# Edits to a minibinder against a FLYWCH-type domain-containing protein

The target was a FLYWCH-type domain-containing protein from *Caenorhabditis*, possibly a single domain of it.

Target sequence: MPKRVFKPIYAHEGFNLRTVQTLASGDELLHCTQRKTAVKCNALGRRAADGSISILKPHSGHSADDEVAMAKMARIEIKERAQSSGAAPKKILNEMKLKYGARPVTIAGSTSTLGRLISRQRDNKCRVADTVNEANFSKKKRSAKHKSNS

Starting binder: MSSKYEELKELLKEHAKGMSPEEKEQVLDLISILYWMFDGSPDPEEEEEKVLAILAKNISEKVRRILYALFRMRIKEYEDYQELKRIIRSA

In silico complex, binder last:
């Protein structure tokens, strides 16, 4: 079965890089996230199995900014934490501030904006779970057909 | 597409028949790197030095020469496209 390529984003030296291709070796080729923006940065990176990143072509058209790069990582992890746990939004945001710093989290969004992001990720997970449960419930409730047919 | 380009592709195909699975993996990686190394590059000669350094690693001289020649034709094609753009822009 072919392995689907997940396109993760990494922070490296104040920039963000996105996987564009998995090489035959299993290493990843990376593009700057600004490649297709008005910046048109043509930076090319290679990520080894140990997670180290080497730059094959340098970034251009924009400057490194560690806080902005970390803000993107924080936003991604907030979504992951929202989907993987039921922790209160305030607890998630405080943990992200400890991990990434208060400024990157503020750049990622206001407290209310990030709270809505967390709720939206959980509503999507809940809707998927409800869909599965409804399918199972429908199989067990063959007589419920009367409600839809009357 | 030039007849030299097609000739080099046929030569690469012939050499591929003798490659081990490990060699094919390495060559596929290098082809992918070469493509993206050239894509959008404003300085092809600077990329040539990086390409030569990459090609020095772990592939046979015959395959290395073929890939380098194909890369050179890519550089030439890129320069040709830049000239066409300049003609239009300067009109």
């Amino acid at each position: 079965m072919p392995k689907r390529v997940f396109k993760p984003i990494y922070a490296h030296e104040g920039f963000n890089l996105r996987t564009v291709q998995t090489l035959a070796s299993g290493d990843e080729l990376l593009h700057c996230t600004q490649r297709k923006t008005a910046v048109k940065c043509n930076a090319l990176g290679r990520r080894a199995a140990d997670g180290s990143i080497s730059i094959l072509k340098p970034h251009s058209g924009h400057s490194a900014d560690d806080e902005v790069a970390m803000a993107k990582m924080a936003r991604i992890e907030i979504k992951e934490r929202a989907q993987s746990s039921g922790a209160a939004p305030k607890k998630i945001l405080n943990e992200m501030k400890l991990k990434y710093g208060a400024r990157p989290v503020t750049i990622a969004g206001s407290t209310s904006t990030l709270g809505r992001l967390i709720s939206r990720q959980r509503d999507n997970k809940c809707r998927v779970a409800d869909t599965v449960n409804e399918a199972n419930f429908s199989k067990k409730k063959r007589s419920a057909k009367h409600k839809s047919n009357s | 597409m030039s007849s030299k380009y097609e000739e080099l592709k046929e030569l690469l195909k012939e050499h591929a028949k003798g490659m081990s699975p490990e060699e094919k993996e390495q060559v596929l990686d290098l082809i992918s790197i070469l493509y993206w190394m050239f894509d959008g590059s404003p300085d092809p000669e600077e990329e040539e030095e990086k390409v030569l350094a990459i090609l020095a690693k772990n592939i046979s001289e015959k395959v290395r020469r073929i890939l380098y020649a194909l890369f050179r034709m890519r550089i030439k094609e890129y320069e040709d496209y830049q000239e066409l753009k300049r003609i239009i822009r300067s009109a």

All structures and outcomes below were computed, and none was tested experimentally.

## Aspartate 29 to phenylalanine

This edit was predicted to weaken binding. In the parent, Asp29 of the binder's second helix packed against target Leu23, hydrogen-bonded to Ser25 and the Ala24–Ser25 backbone, and formed a salt bridge with Arg46. The variant could not be placed reliably, probably because a phenyl ring supplies neither charge nor hydrogen-bond acceptors.

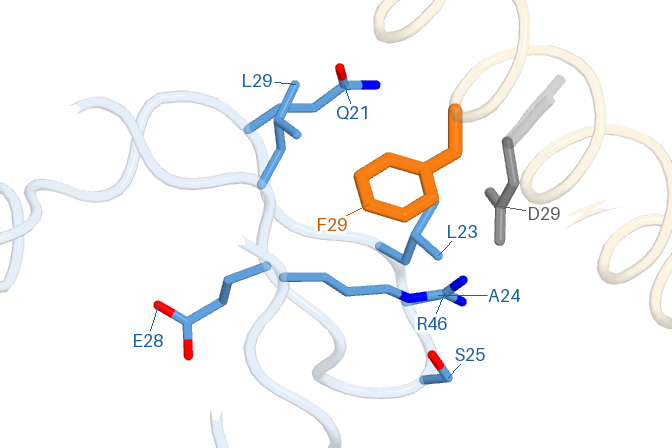
Aspartate 29 to phenylalanine near target Ser25 and Arg46, with the old side chain gray, the new one orange and target residues blue. Each close-up shows one of several predicted models, with close polar atoms joined by dashes; the discussion ignores those that don't recur across predictions.

## Glutamate 25 to tryptophan and aspartate 29 to leucine

Predicted affinity fell, and the binding geometry became uncertain. Binder Glu25 had rested against the target's Ala24–Ser25 loop, where tryptophan may be too bulky. Leucine is close to aspartate in shape but nonpolar, so losing Asp29's polar bonds could also explain the result.

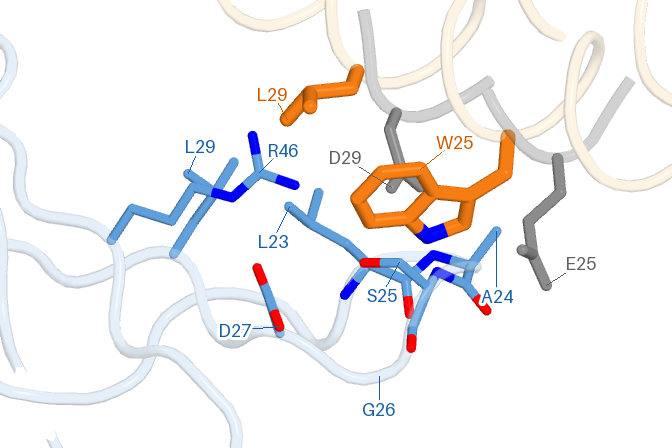
Tryptophan 25 and leucine 29 overlaid on the parent's pose, near target Ala24, Ser25 and Arg46.

## Glutamate 25 to asparagine, aspartate 29 to tyrosine, serine 32 to tyrosine and glycine 40 to arginine

The variant underperformed in silico and had no dependable pose. Besides altering positions 25 and 29, it replaced Ser32, which had hydrogen-bonded to target Gln21, and loop residue Gly40, whose backbone had bonded to target Asn42. No single edit could be blamed.

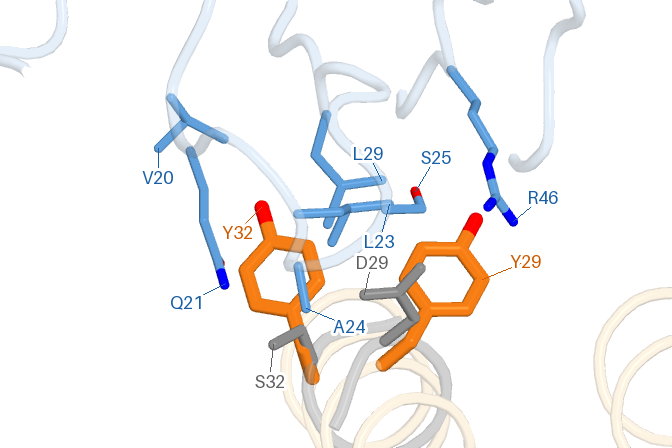
Tyrosines 29 and 32 overlaid on the parent's pose, near target Gln21, Leu23 and Arg46.

## Methionine 37 to serine

The modelled interaction got weaker, leaving the binder's placement unclear. Met37, in the second helix, had packed against target Lys57 and bonded to it through the backbone. The much shorter serine presumably gave up that packing without compensation in this parent.

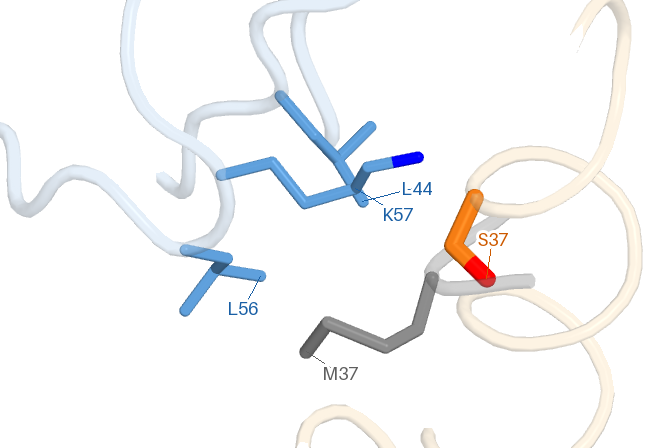
Methionine 37 to serine near target Leu44, Leu56 and Lys57.

## Serine 32 to phenylalanine

The predicted effect was negative, and no trustworthy complex emerged. Phenylalanine could not reproduce Ser32's hydrogen bond to Gln21 on a target strand, and its ring may have crowded the site.

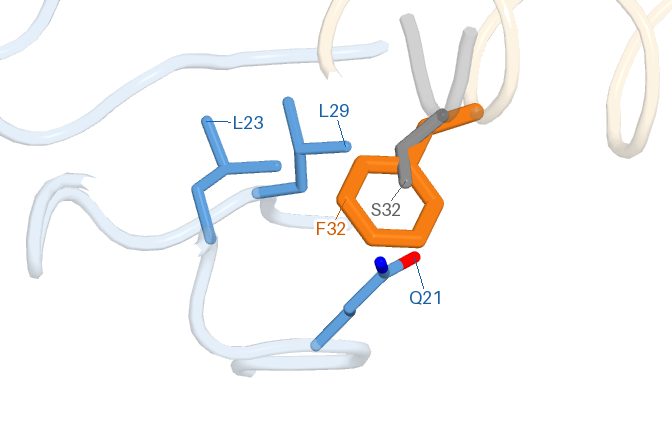
Phenylalanine 32 overlaid on the parent's pose, near target Gln21, Leu23 and Leu29.

## Leucine 28 to tyrosine, isoleucine 33 to glycine and aspartate 39 to proline

Together these edits lowered predicted affinity and left the pose unresolved. Binder Leu28 and Ile33 had packed against target Ala24 and Leu29, respectively, while Asp39 had paired with target Arg35. Glycine removes a hydrophobic side chain and tends to destabilize helices, and proline cannot form a salt bridge; either could have contributed.

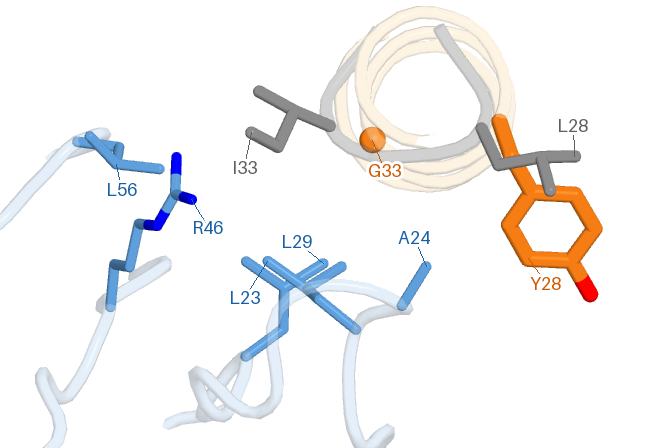
Tyrosine 28 and glycine 33 overlaid on the parent's pose, near target Ala24 and Leu29.

## Glutamate 25 to proline, leucine 28 to tyrosine and aspartate 29 to serine

Binding was predicted to weaken, with no convincing docked arrangement. All three original residues had touched target Ala24 or its neighbors. Serine lacked the charge to pair with target Arg46, and proline may have distorted the helix.

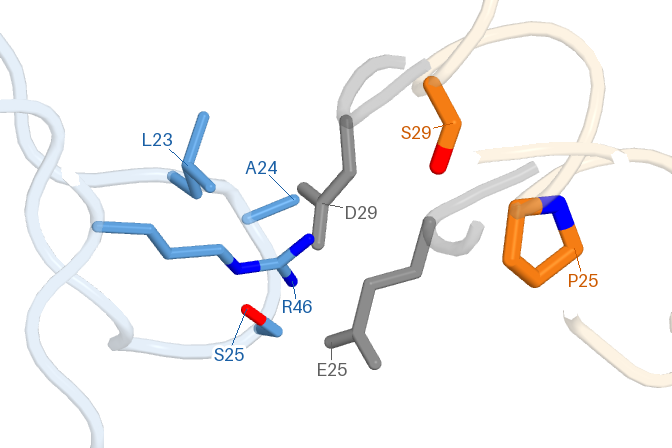
Proline 25 and serine 29 overlaid on the parent's pose, near target Ala24, Ser25 and Arg46.

## Proline 21 to lysine, serine 32 to aspartate, tryptophan 36 to tyrosine and glutamate 61 to proline

This combination underperformed the parent in silico, and its pose was unreliable. Binder Ser32 and Trp36 had both hydrogen-bonded to target Gln21, with Trp36 also packing against His31 and Leu44. Pro21 and Glu61 had made no lasting contact. The individual effects could not be separated.

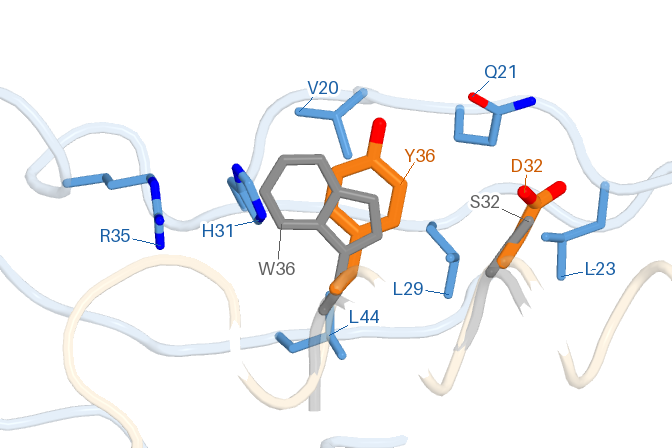
Tryptophan 36 to tyrosine and serine 32 to aspartate near target Gln21, His31 and Leu44.

## Tryptophan 36 to serine and methionine 37 to aspartate

The modelled interaction weakened, and no clear binding mode remained. Two large side chains that had covered target His31, Leu44 and Lys57 became small and polar, which likely cost buried surface.

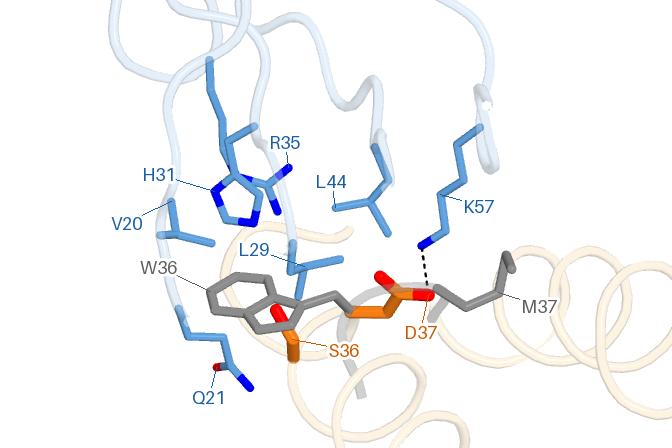
Tryptophan 36 to serine and methionine 37 to aspartate near target His31, Leu44 and Lys57.

## Glutamate 47 to aspartate

Predicted affinity was essentially unchanged. Glu47, in the binder's third helix, had only grazed target Lys57, whereas aspartate formed a salt bridge with it. That pairing brought no evident gain, and the starting design remained the parent.

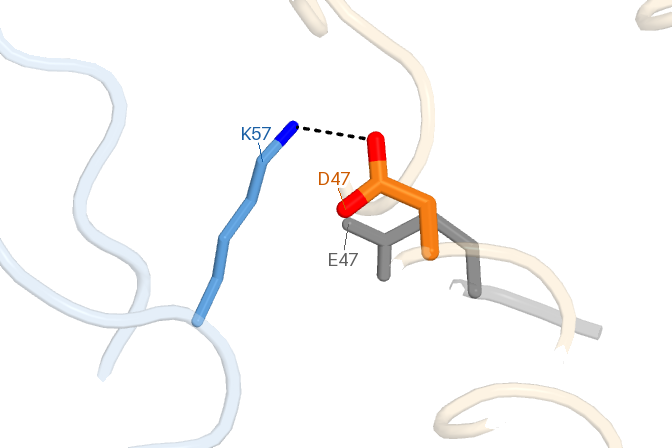
Glutamate 47 to aspartate beside target Lys57.

## Methionine 37 to serine, glutamate 48 to aspartate and glutamine 82 to methionine

These edits were predicted to strengthen binding, and the variant became the parent. Ser37 kept the backbone bond to target Lys57 and replaced methionine's packing with another hydrogen bond. Asp48 packed against the same lysine and formed a salt bridge, where Glu48 had made no steady contact. Position 82 stayed out of contact.

Binder Trp36 gained packing on target Gln21 and backbone bonds to His31 and Arg35, but left Leu44; both it and Ser32 lost their hydrogen bonds to Gln21. Since serine 37 alone had been unfavorable, its effect apparently depended on the accompanying edits, plausibly Asp48.

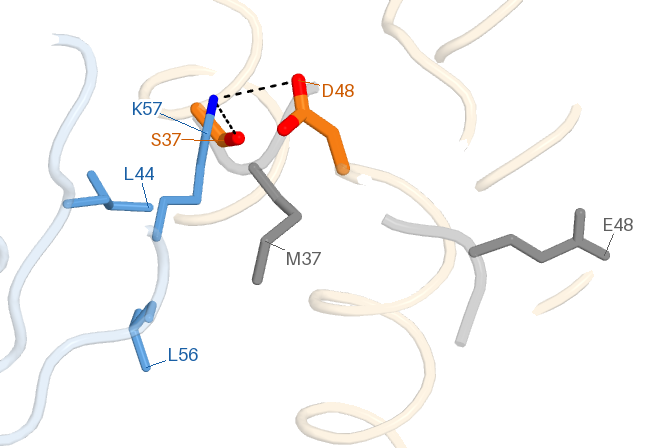
Methionine 37 to serine and glutamate 48 to aspartate near target Leu44, Leu56 and Lys57.

## Tryptophan 36 to tyrosine

Predicted affinity rose, and the edit was carried forward. Tyrosine retained tryptophan's packing against target Val20, Gln21, Leu29 and His31 and its backbone bonds to His31 and Arg35. It also restored a hydrogen bond to Gln21, probably through its hydroxyl, although binder Asp48 stopped packing against Lys57. The earlier loss involving tyrosine 36 may therefore have reflected its companion edits or the different parent.

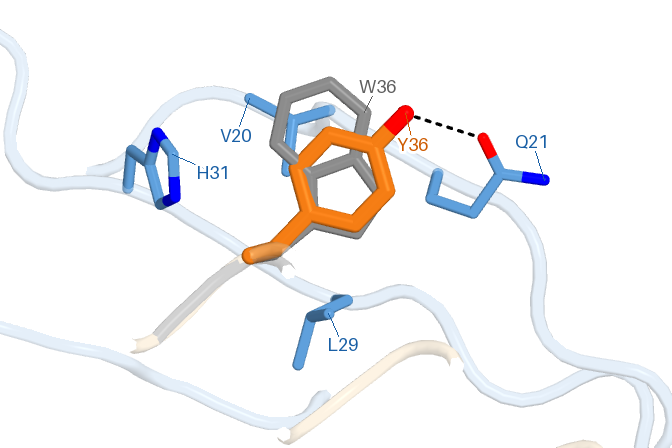
Tryptophan 36 to tyrosine near target Val20, Gln21, Leu29 and His31.

## Glutamate 25 to isoleucine, proline 44 to glutamate, valine 51 to alanine and glutamate 61 to proline

The variant outperformed its parent in silico and replaced it. Ile25 lay against target Ala24 and Ser25 as glutamate had, but without a charge. Positions 44 and 61 made no persistent contact, and Ala51 brushed only target Lys57, whereas valine had also brushed Leu56.

Nearby, binder Ser37 gained a hydrogen bond to target His31 and packing on Leu44, Phe38 met Lys57, and Tyr36 lost its contacts with Leu29 and His31. The gain could not be assigned to one edit.

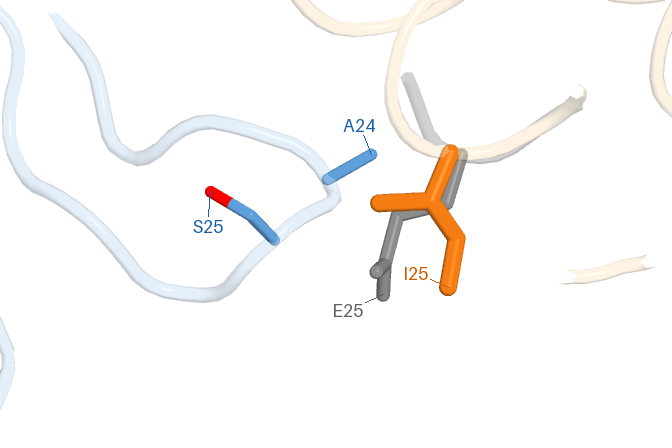
Glutamate 25 to isoleucine beside target Ala24 and Ser25.

## Aspartate 39 to tyrosine and alanine 56 to methionine

The predicted effect was positive, and both edits were kept. Neither position contacted the target consistently before or after, Asp39 having already lost its salt bridge. Binder Phe38 moved from target Lys57 to Leu44, and binder Glu44 gained packing and a hydrogen bond with target Asn42, suggesting an indirect effect.

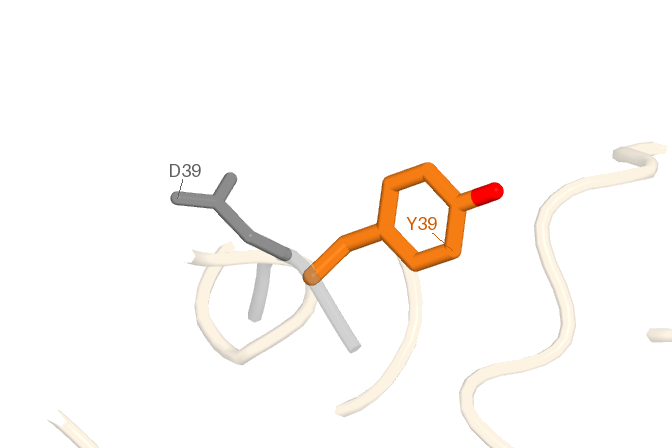
Aspartate 39 to tyrosine, with no target residue close enough to be drawn.

## Serine 37 to methionine, lysine 62 to proline and tyrosine 81 to methionine

Predicted affinity fell sharply, and the complex lost its defined pose. Methionine could not supply Ser37's hydrogen bond to target His31 and may no longer have fitted beside Leu44. Binder Lys62 and Tyr81 had no regular target contacts, but replacing them could have disturbed the fold.

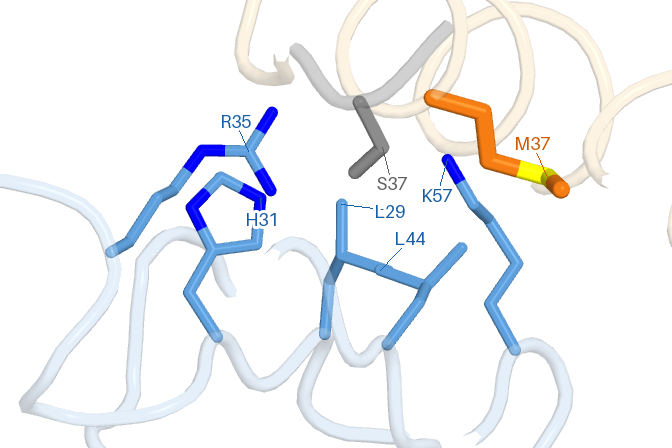
Methionine 37 overlaid on the parent's pose, near target His31, Leu44 and Lys57.

## Isoleucine 25 to serine, leucine 28 to isoleucine and tyrosine 36 to histidine

The modelled interaction became much weaker, with no reliable placement. Binder Ile25 and Leu28 had covered the target loop at Ala24, and Tyr36 had packed against Val20 and Gln21 while hydrogen-bonding to the latter. The smaller serine and histidine may have left both patches poorly covered.

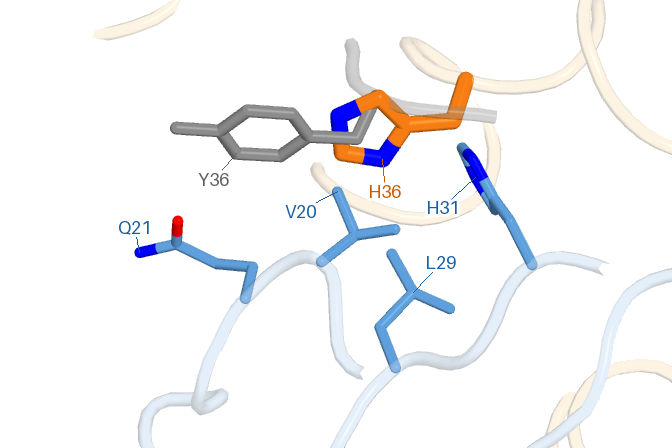
Histidine 36 overlaid on the parent's pose, near target Val20, Gln21 and His31.

## The final design and what the predictions favored

The best design was the parent that acquired tyrosine 39 and methionine 56. It far outperformed the start in silico, with a confidently modelled interface.

Final binder: MSSKYEELKELLKEHAKGMSPEEKIQVLDLISILYYSFYGSPDEEEEDEKALAILMKNISPKVRRILYALFRMRIKEYEDYMELKRIIRSA

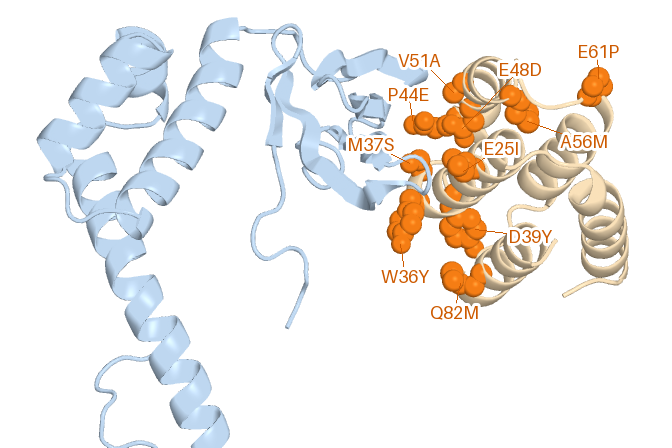
The final complex, with the target pale blue, the binder pale orange and side chains that differ from the start as orange spheres.

Along the second helix, the predictions favored aspartate at binder position 29, bonding to the target's Ala24–Ser25 loop and Arg46 despite the like charge of nearby Asp27. Around it, aliphatic side chains at 25, 28 and 33 covered target Leu23, Ala24, Ser25 and Leu29. Position 36 suited an aromatic ring able to hydrogen-bond with target Gln21, with tyrosine preferred. Small, polar Ser37 engaged target His31 and joined Phe38 against Leu44, but was favored only alongside other edits.

In the third helix, acidic residues at 44 and 48 paired with target Lys57, while Glu47 packed against Pro58, and Ala51 and Leu55 against Leu56. The predictions disfavored phenylalanine at 32 and every variant that replaced Asp29. With less certainty, since these edits came in groups, they also argued against serine or histidine at 36, glycine at 33 and proline at 25.